Side-chain changes in an antibody Fv modelled against a bacterial acyl carrier protein

Target, bacterial acyl carrier protein: MMEGQEMREKLLETAKQILKVNSIDLYKNRHDISEWDSLAHIQLVASIEEEFNLSIPFEEVANINCLADFLKYLEE

Starting Fv, numbered sequentially along each chain: VH: QVQLQQSGGGLVQPGGSMKIFCAASGFTFSEYLMDWVRQSPEKGLEWVAEIYKESLNSETYYAESVKGRFTITRDDSKSRMSLQMNSLRAEDTGIYYCSGIKGVLDYWGQGTTVTVSS VL: DIQLTQTPLSLPVSLGDQASISCRSSQSLRYKNGSNFLHWYLQKPGQSPKLLIYKASNRESGVPDRFSGSGSGTDFTLKISSVEAEDLGVYFCSQNLYKRTFGGGTKLEIK

Co-folded model of the target and the binder:
């Protein structure tokens, strides 16, 4: 079972792969990250859903504005 | 066998600078998230900064109270982490602990006292 | 940032007493698999904090079974069934699901 910091690490790993970047800030707004366009957003959400065995409601996808926002969907 | 040995610290005047160190042995340093946590009577234990493992490009994050003044770095070839502290203030006074985290493993150094006083 | 609120701040006891320490989180620390990412540390005088309980209820290696952790979501409790002299010190709860934060501490001391 992953620890909290391992979950943050996995988010960073997945984002680096999907966005094709060498580094990315967990808290930076996606609109300030040019590699994080609309297609990348959908791909990233799908990859994180698979990685963490999650189902993020479609209406909530727009509320994900940085990598750290995914952490709330790991709760509960 | 696992050890985090800290060094540096001491007395410094407000506005001054200081660098403290954390040397690791007994584990694969490059696989660990490393951080600094400080302790004072007024604020208790307070996370200061973290630096991610090498495979995550050693990304760094800082507490708001130290952002812009403190710099965390790591040298994985020497199994060493450091914290450069600039523009020090009285409220930075405390015992600084380094800590290494991987999964449920949680190692702490012995602590280094930093005193910021005129 | 997640705030952790401990009560009481000071807990005077006699040896052999049961002790109970509470930690409340400003956000849920429960994962969907039922795990709770709340940890307990003991800091004995002059020492660094040492991990005591991880993920709310799991004792770290070498920790006596008189220590037990419980709770879920936002409310967590550490209990010591019969306090011994070596248990004295300051207890902290902590979370590392987000940026690492600590409770304010509970000093367990002799009456």
């Amino acid at each position: 079972m992953m620890e909290g910091q391992e979950m943050r690490e996995k988010l960073l790993e997945t984002a680096k792969q999907i966005l094709k970047v060498n580094s990315i800030d967990l808290y930076k707004n996606r609109h300030d990250i040019s590699e994080w366009d609309s297609l990348a957003h959908i791909q990233l959400v799908a990859s994180i859903e698979e990685e963490f065995n999650l189902s993020i409601p479609f209406e909530e996808v727009a509320n994900i504005n940085c990598l750290a926002d995914f952490l709330k969907y790991l709760e509960e | 066998q696992v050890q985090l040995q800290q060094s540096g610290g001491g007395l410094v005047q407000p506005g001054g600078s200081m660098k403290i160190f954390c040397a690791a042995s007994g584990f694969t340093f490059s696989e660990y998230l490393m951080d600094w946590v400080r302790q004072s009577p007024e604020k208790g234990l307070e996370w200061v900064a973290e630096i991610y493992k090498e495979s995550l490009n050693s990304e760094t994050y800082y507490a708001e109270s130290v952002k812009g003044r403190f710099t965390i770095t790591r040298d994985d070839s020497k199994s060493r982490m450091s914290l450069q502290m600039n523009s020090l203030r009285a409220e930075d006074t405390g015992i600084y602990y380094c800590s290494g985290i991987k999964g449920v493993l949680d190692y702490w150094g012995q602590g280094t006292t930093v005193t910021v006083s005129s | 940032d997640i705030q952790l609120t401990q009560t009481p701040l000071s807990l005077p006891v006699s040896l052999g007493d049961q002790a109970s320490i509470s930690c409340r989180s400003s956000q849920s620390l429960r994962y969907k698999n039922g795990s709770n990412f709340l940890h307990w540390y003991l800091q004995k005088p002059g020492q660094s904090p040492k991990l005591l309980i991880y993920k709310a209820s799991n004792r770290e290696s070498g920790v006596p079974d008189r220590f037990s952790g419980s709770g879920s979501g936002t409310d967590f409790t550490l209990k010591i069934s019969s306090v011994e002299a070596e248990d004295l010190g300051v207890y902290f709860c902590s979370q590392n699901l987000y940026k690492r934060t600590f409770g304010g501490g509970t000093k367990l001391e002799i009456k």

All structures and shifts in binding described here are computational predictions, and none has been checked by experiment.

1. In the first trial, light S28P and light N96D are together predicted to be tolerated, with little difference from the starting design, which remains the template. In CDR-L1, light Pro28 only grazes target Glu75, as the serine does. In CDR-L3, light Asn96 hydrogen-bonds to target Gln5 and Arg8; the aspartate keeps a backbone bond to Arg8 but forms no salt bridge. Heavy Gly103 picks up a bond to Gln5, so the exchanges may roughly cancel.

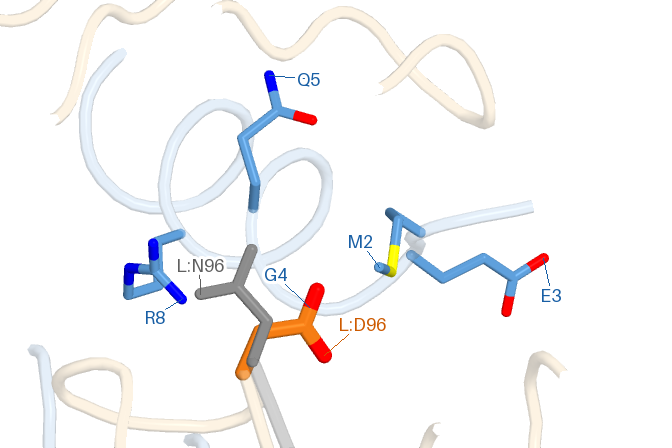
Light N96D near target Gly4, Gln5 and Arg8, with the old side chain gray, the new one orange and target residues blue. In every panel, a dashed line is a polar contact in that particular model; the discussion ignores those that don't recur across predictions.

2. Light N96Y is predicted to be advantageous and enters the template. Tyrosine gives up the asparagine's bond to target Gln5, but bonds to target Arg8 through its backbone and also lies against that residue. An aromatic ring suits arginine's long, flat-ended side chain, which may explain the gain. Elsewhere, heavy Glu50 loses its salt bridge to Arg8, while heavy Glu59 forms one with target Lys16.

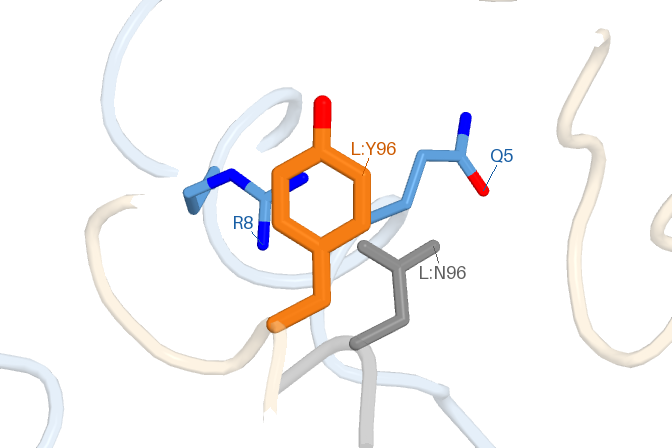
Light N96Y beside target Gln5 and Arg8.

3. Heavy L105N, in CDR-H3, scores above the template and is carried forward. Neither leucine nor asparagine makes lasting contact with the target here. A salt bridge appears between heavy Lys53 and target Glu13, but any link to the change is indirect, and the contacts do not establish a cause.

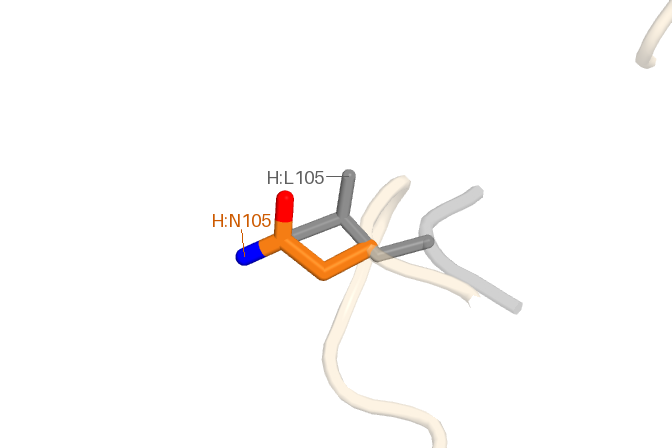
Heavy L105N, with no target residue near enough to draw.

4. Light L97R is predicted to be severely damaging and is not kept. Light Leu97, in CDR-L3, bonds through its backbone to target Arg8. Arginine instead reaches the backbone of target Leu71 and forms a salt bridge with Glu75, while the heavy chain loses its bridges to target Glu13 and Lys16. The new charge pair may come at the cost of how the whole Fv sits.

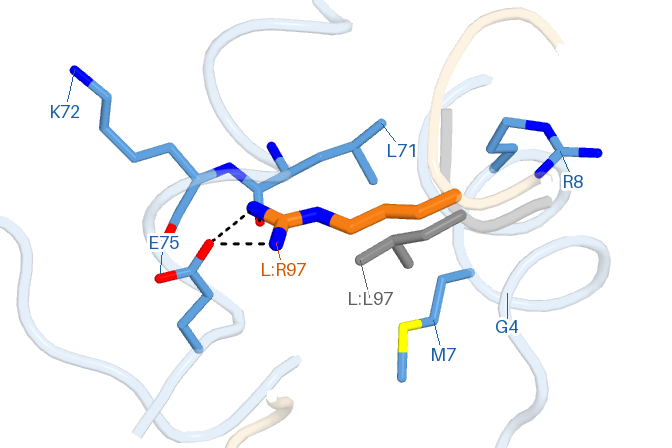
Light L97R among target Arg8, Leu71 and Glu75.

5. With light Y98E, the design is expected to be a weaker binder, and the template stands. Light Tyr98 rests against target Leu71 and hydrogen-bonds to Glu75, whereas glutamate only skims Leu71 and Arg8. It probably gives poorer nonpolar cover and brings a negative charge near Glu75. The bridge from heavy Glu59 to target Lys16 also disappears.

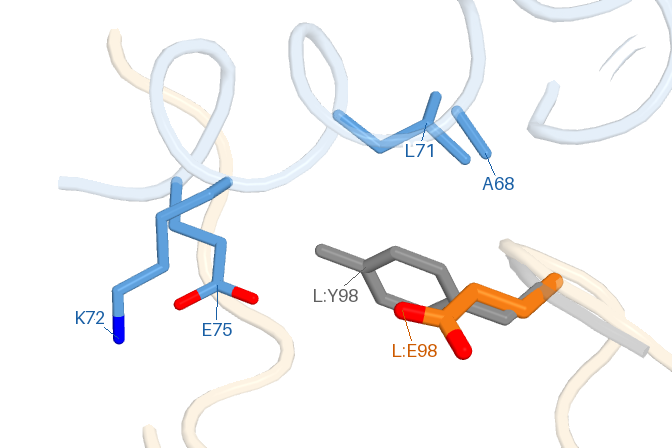
Light Y98E near target Ala68, Leu71 and Glu75.

6. Heavy Y52P combined with light L97M scores far below the template, and both are dropped. Heavy Tyr52, in CDR-H2, hydrogen-bonds to target Arg8 and lies across Glu9 and Leu12; proline keeps none of this. Light Met97 meets target Gly4 and Met7 but lacks the backbone bond to Arg8. Losing the ring is a plausible cause, though the trial cannot separate the changes.

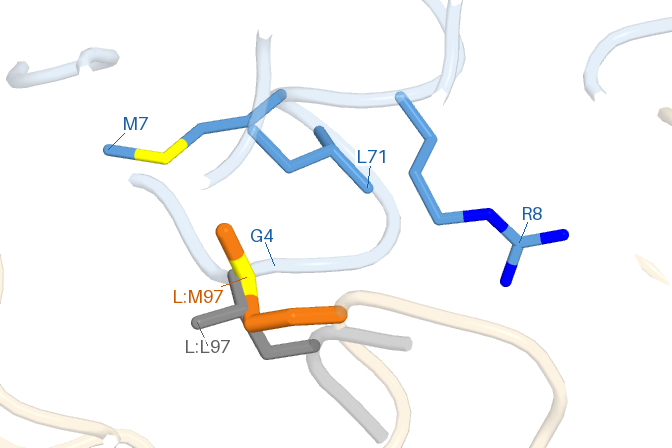
Light L97M beside target Gly4, Met7 and Arg8.

7. Heavy E50L and heavy G103T are jointly predicted to be highly damaging and are set aside. In the template, heavy Glu50 of CDR-H2 just brushes target Arg8, and heavy Gly103 of CDR-H3 bonds to target Gln5 through its backbone. The variant cannot be placed reliably on the target, so its contacts are unknown. Removing a charge near Arg8 or crowding the loop could each be responsible.

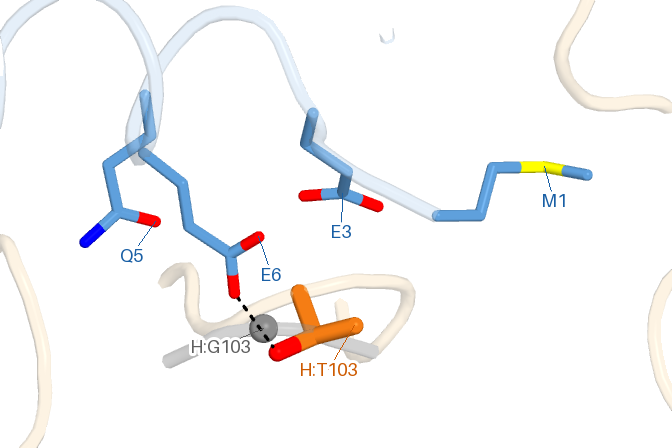
Heavy G103T near target Glu3, Gln5 and Glu6.

8. Heavy Y52A alone gives a design expected to be a much weaker binder, and tyrosine stays. No dependable bound arrangement emerges. A methyl group can neither hydrogen-bond to target Arg8 nor span Glu9 and Leu12 as the tyrosine does, which suggests that this side chain anchors the heavy chain to the target helix.

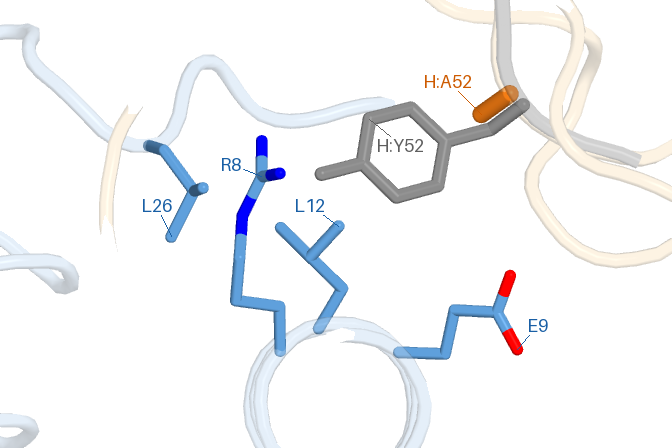
Heavy Y52A facing target Arg8, Glu9 and Leu12.

9. Heavy I101G, in CDR-H3, scores below the template and is not adopted. Isoleucine leans on target Gln5, whereas glycine offers it only a backbone hydrogen bond, and heavy Leu56 and Glu59 lose their bonds to target Lys16. The new bond apparently does not make up for the missing side chain, and glycine may also loosen the loop.

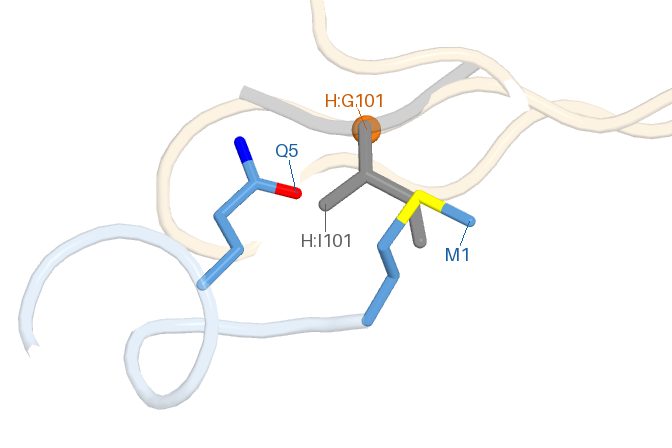
Heavy I101G near target Met1 and Gln5.

10. Light L97G is predicted to be strongly damaging, leaving the template as it is. The backbone bond to target Arg8 is lost, and glycine makes only glancing contact with Gly4, Arg8 and Leu71. Light Phe37 and Tyr98 gain contacts with target Gly4 and Ala68, respectively, without rescuing the design. The leucine may help hold CDR-L3 in shape.

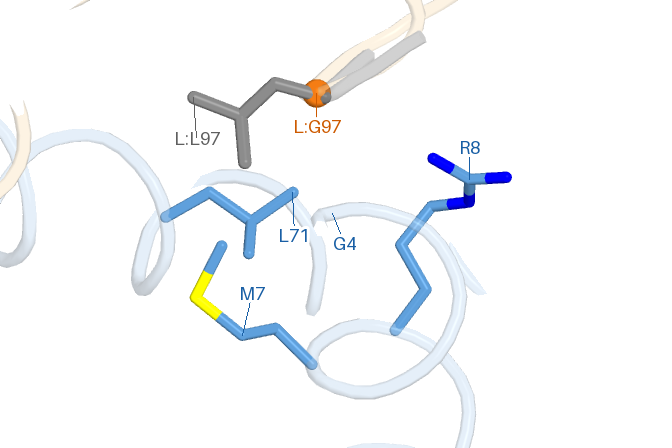
Light L97G among target Gly4, Arg8 and Leu71.

11. Heavy E59D with heavy K102T is expected to give a weaker binder, so neither is retained. In CDR-H2, the shorter Asp59 preserves the salt bridge to target Lys16 and the contact with Ser23, but hydrogen-bonds to Ser23 instead of the Ile24 backbone. In CDR-H3, heavy Thr102 is as marginal to target Gln5 as the lysine. Heavy Lys53 loses its bridge to target Glu13, but these modest shifts do not clearly explain the result.

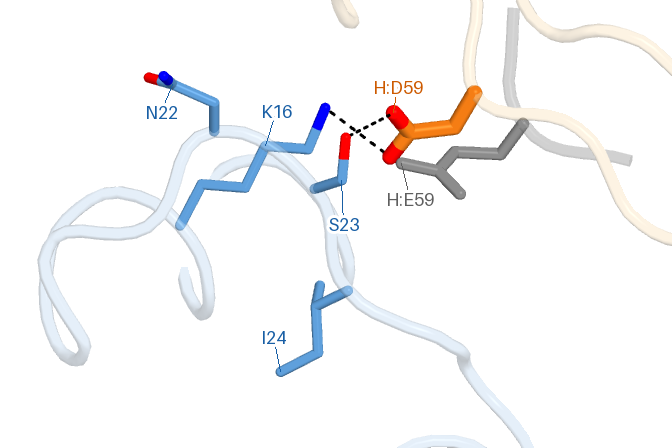
Heavy E59D beside target Lys16, Ser23 and Ile24.

12. Heavy L33N together with heavy Y52W scores well below the template, by a large margin, and is discarded. Heavy Leu33, in CDR-H1, normally sits against target Gln5, with heavy Tyr52 against Arg8, Glu9 and Leu12. The modelled complex is too uncertain to show new contacts. Tryptophan is bulkier and lacks the tyrosine hydroxyl, and asparagine is more polar than leucine, so either could upset the fit.

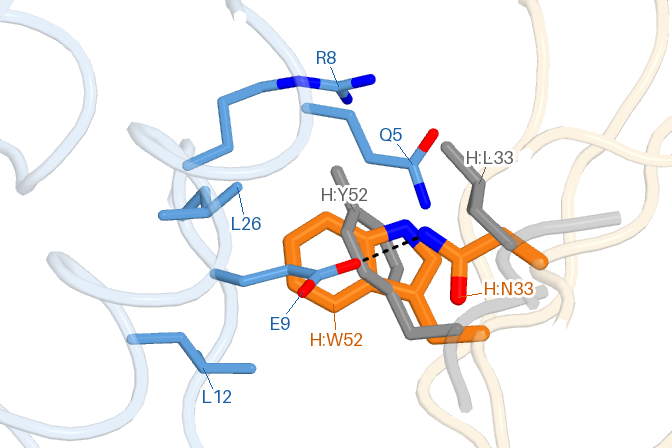
Heavy Y52W and heavy L33N near target Gln5, Arg8, Glu9 and Leu12.

13. Heavy I101T and light S35T are together predicted to be advantageous, and both join the template. Heavy Thr101 maintains the contact with target Gln5, using a smaller, more polar branched side chain. Light Thr35, in CDR-L1, reaches target Met1, whereas serine has no stable partner. Nearby, light Tyr31, Lys32 and Asn33 gain contacts with target Glu75, Asn53 and Glu76, respectively, although heavy Lys53 loses its bridge to target Glu13. A closer fit of CDR-L1 may underlie the gain, but neither change can be credited alone.

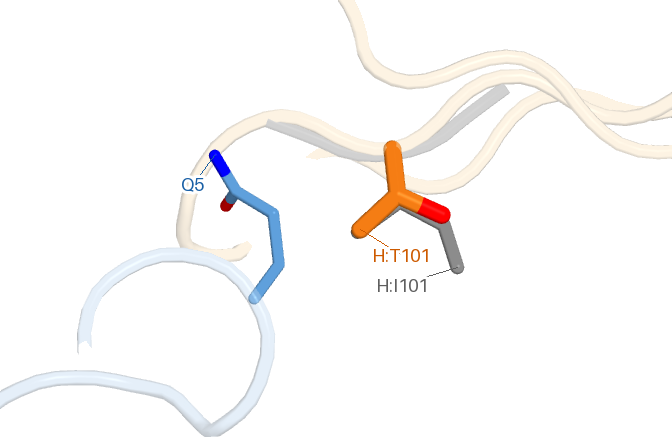
Heavy I101T beside target Gln5.

14. Light L97W is expected to make a far weaker binder and is not taken up. Tryptophan keeps the backbone bond to target Arg8 and adds contacts with Gly4, Met7, Leu74 and Glu75. However, light Lys32 and Asn33 lose their hydrogen bonds to target Asn53 and Glu76. The large ring may displace CDR-L1, and preserving the Arg8 bond is evidently not enough.

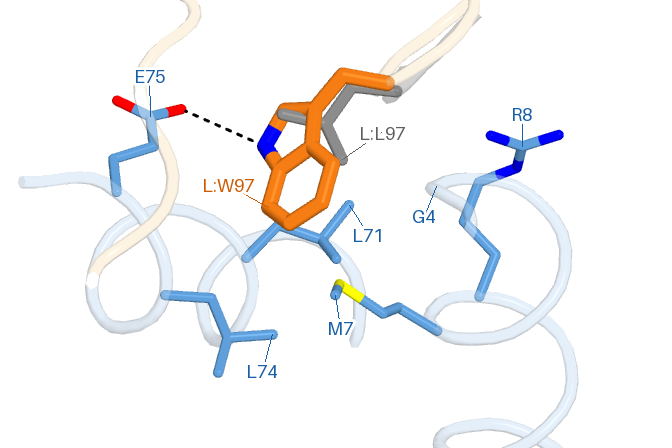
Light L97W among target Gly4, Met7, Arg8, Leu74 and Glu75.

15. Heavy L56F, in CDR-H2, scores far below the template, which keeps its leucine. That residue fits against target Glu9, Leu12 and Glu13 and bonds through its backbone to Lys16. Phenylalanine retains all of this except the contact with Leu12, and heavy Glu59 loses its bridge to Lys16. A rigid ring seems to fit this helical surface less well than a branched aliphatic chain.

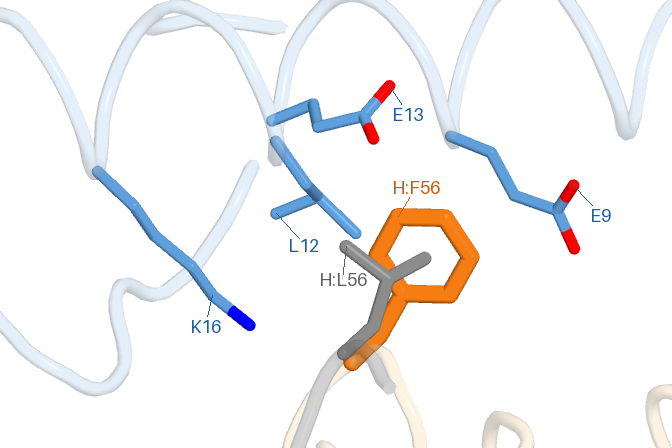
Heavy L56F against target Glu9, Leu12, Glu13 and Lys16.

16. Light S28R plus light L97V is predicted to be damaging, and neither is carried forward. Light Arg28 bonds to the backbone of target Glu76, where serine merely grazes Glu75. Light Val97 keeps the bond to target Arg8 and touches Met7. Against this, heavy Val104 loses contact with target Glu3, and light Lys32 with target Asn53. These losses may outweigh the gains, but cannot be assigned to one change.

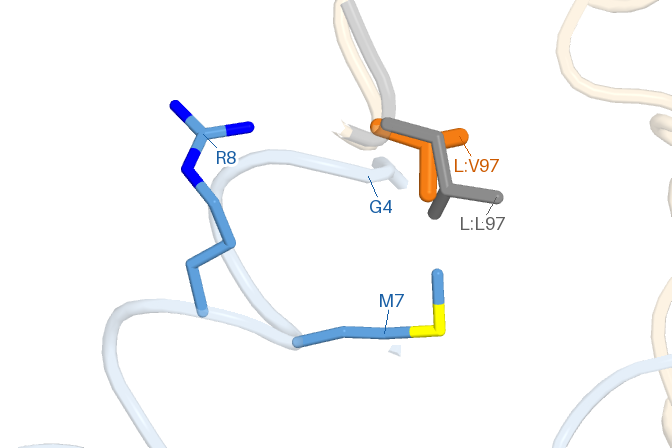
Light L97V near target Gly4, Met7 and Arg8.

17. Heavy L56W paired with light K32L is expected to yield a much weaker binder, and the template is unchanged. No binding geometry is predicted with confidence. Light Lys32 ordinarily touches target Met1 and hydrogen-bonds to the backbone at Phe52, Asn53 and Leu74; leucine has no amino group for the side-chain bonds. Tryptophan may also fit poorly where heavy Leu56 meets target Leu12, as phenylalanine appears to.

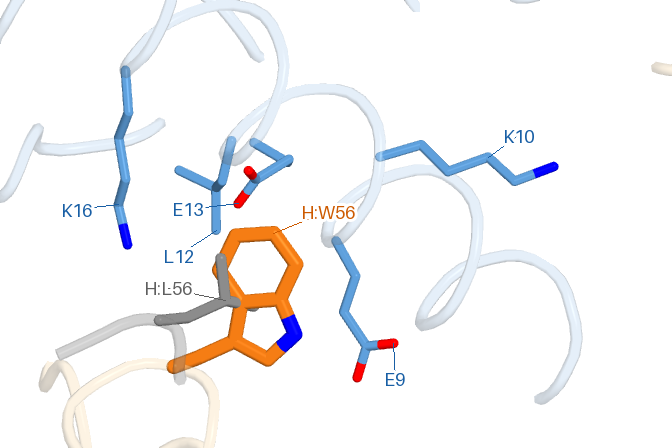
Heavy L56W near target Glu9, Leu12, Glu13 and Lys16.

18. Heavy G103N with light Y98R is predicted to be severely damaging and is not kept. Heavy Asn103 preserves the backbone bond to target Gln5. Light Arg98 still lies against target Leu71, as tyrosine does, and adds a salt bridge to Glu75, while light Asn33 loses its bond to target Glu76. The contacts do not account for so large a drop.

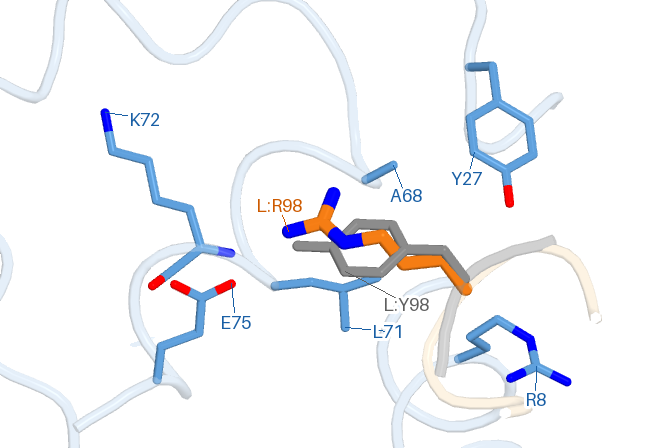
Light Y98R near target Leu71, Lys72 and Glu75.

The best design is the template from trial 13, carrying heavy I101T and L105N and light S35T and N96Y. Its interface is modelled with confidence, and it is expected to be a much stronger binder than the starting Fv.

Final design: VH: QVQLQQSGGGLVQPGGSMKIFCAASGFTFSEYLMDWVRQSPEKGLEWVAEIYKESLNSETYYAESVKGRFTITRDDSKSRMSLQMNSLRAEDTGIYYCSGTKGVNDYWGQGTTVTVSS VL: DIQLTQTPLSLPVSLGDQASISCRSSQSLRYKNGTNFLHWYLQKPGQSPKLLIYKASNRESGVPDRFSGSGSGTDFTLKISSVEAEDLGVYFCSQYLYKRTFGGGTKLEIK

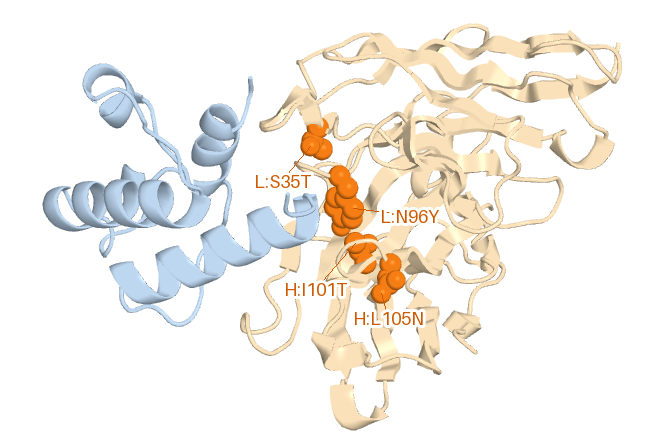
The whole final complex, with the target pale blue, the binder pale orange and the side chains that differ from the start as orange spheres.

The predictions favor a binder that encloses the target helix around Gln5, Arg8, Glu9 and Leu12. Tyrosines at heavy 52 and light 96 flank target Arg8, and an aliphatic leucine at heavy 56 covers target Leu12. Target Gln5 is met by heavy Leu33, a small branched side chain at heavy 101 and the backbone of heavy Gly103. Leucine is preferred at light 97, where every design with a replacement scores lower, and tyrosine at light 98, against target Leu71.

Around this core, the favored design pairs heavy Glu59 with target Lys16, heavy Lys53 with target Glu9 and light Lys55 with target Glu3. Heavy Tyr61 lies along the target loop from Ile24 to Tyr27, while CDR-L1, including Lys32 and Thr35, engages both ends of the target chain.

The predictions argue against removing the ring at heavy 52, introducing one at heavy 56, or placing glycine at heavy 101 or light 97. They also disfavor glutamate at light 98 and bulky or charged replacements at light 97. Although the target surface is acidic, no design with an added arginine near Glu75 or Glu76 improves on its template, so the models favor preserving the existing fit over adding charge pairs.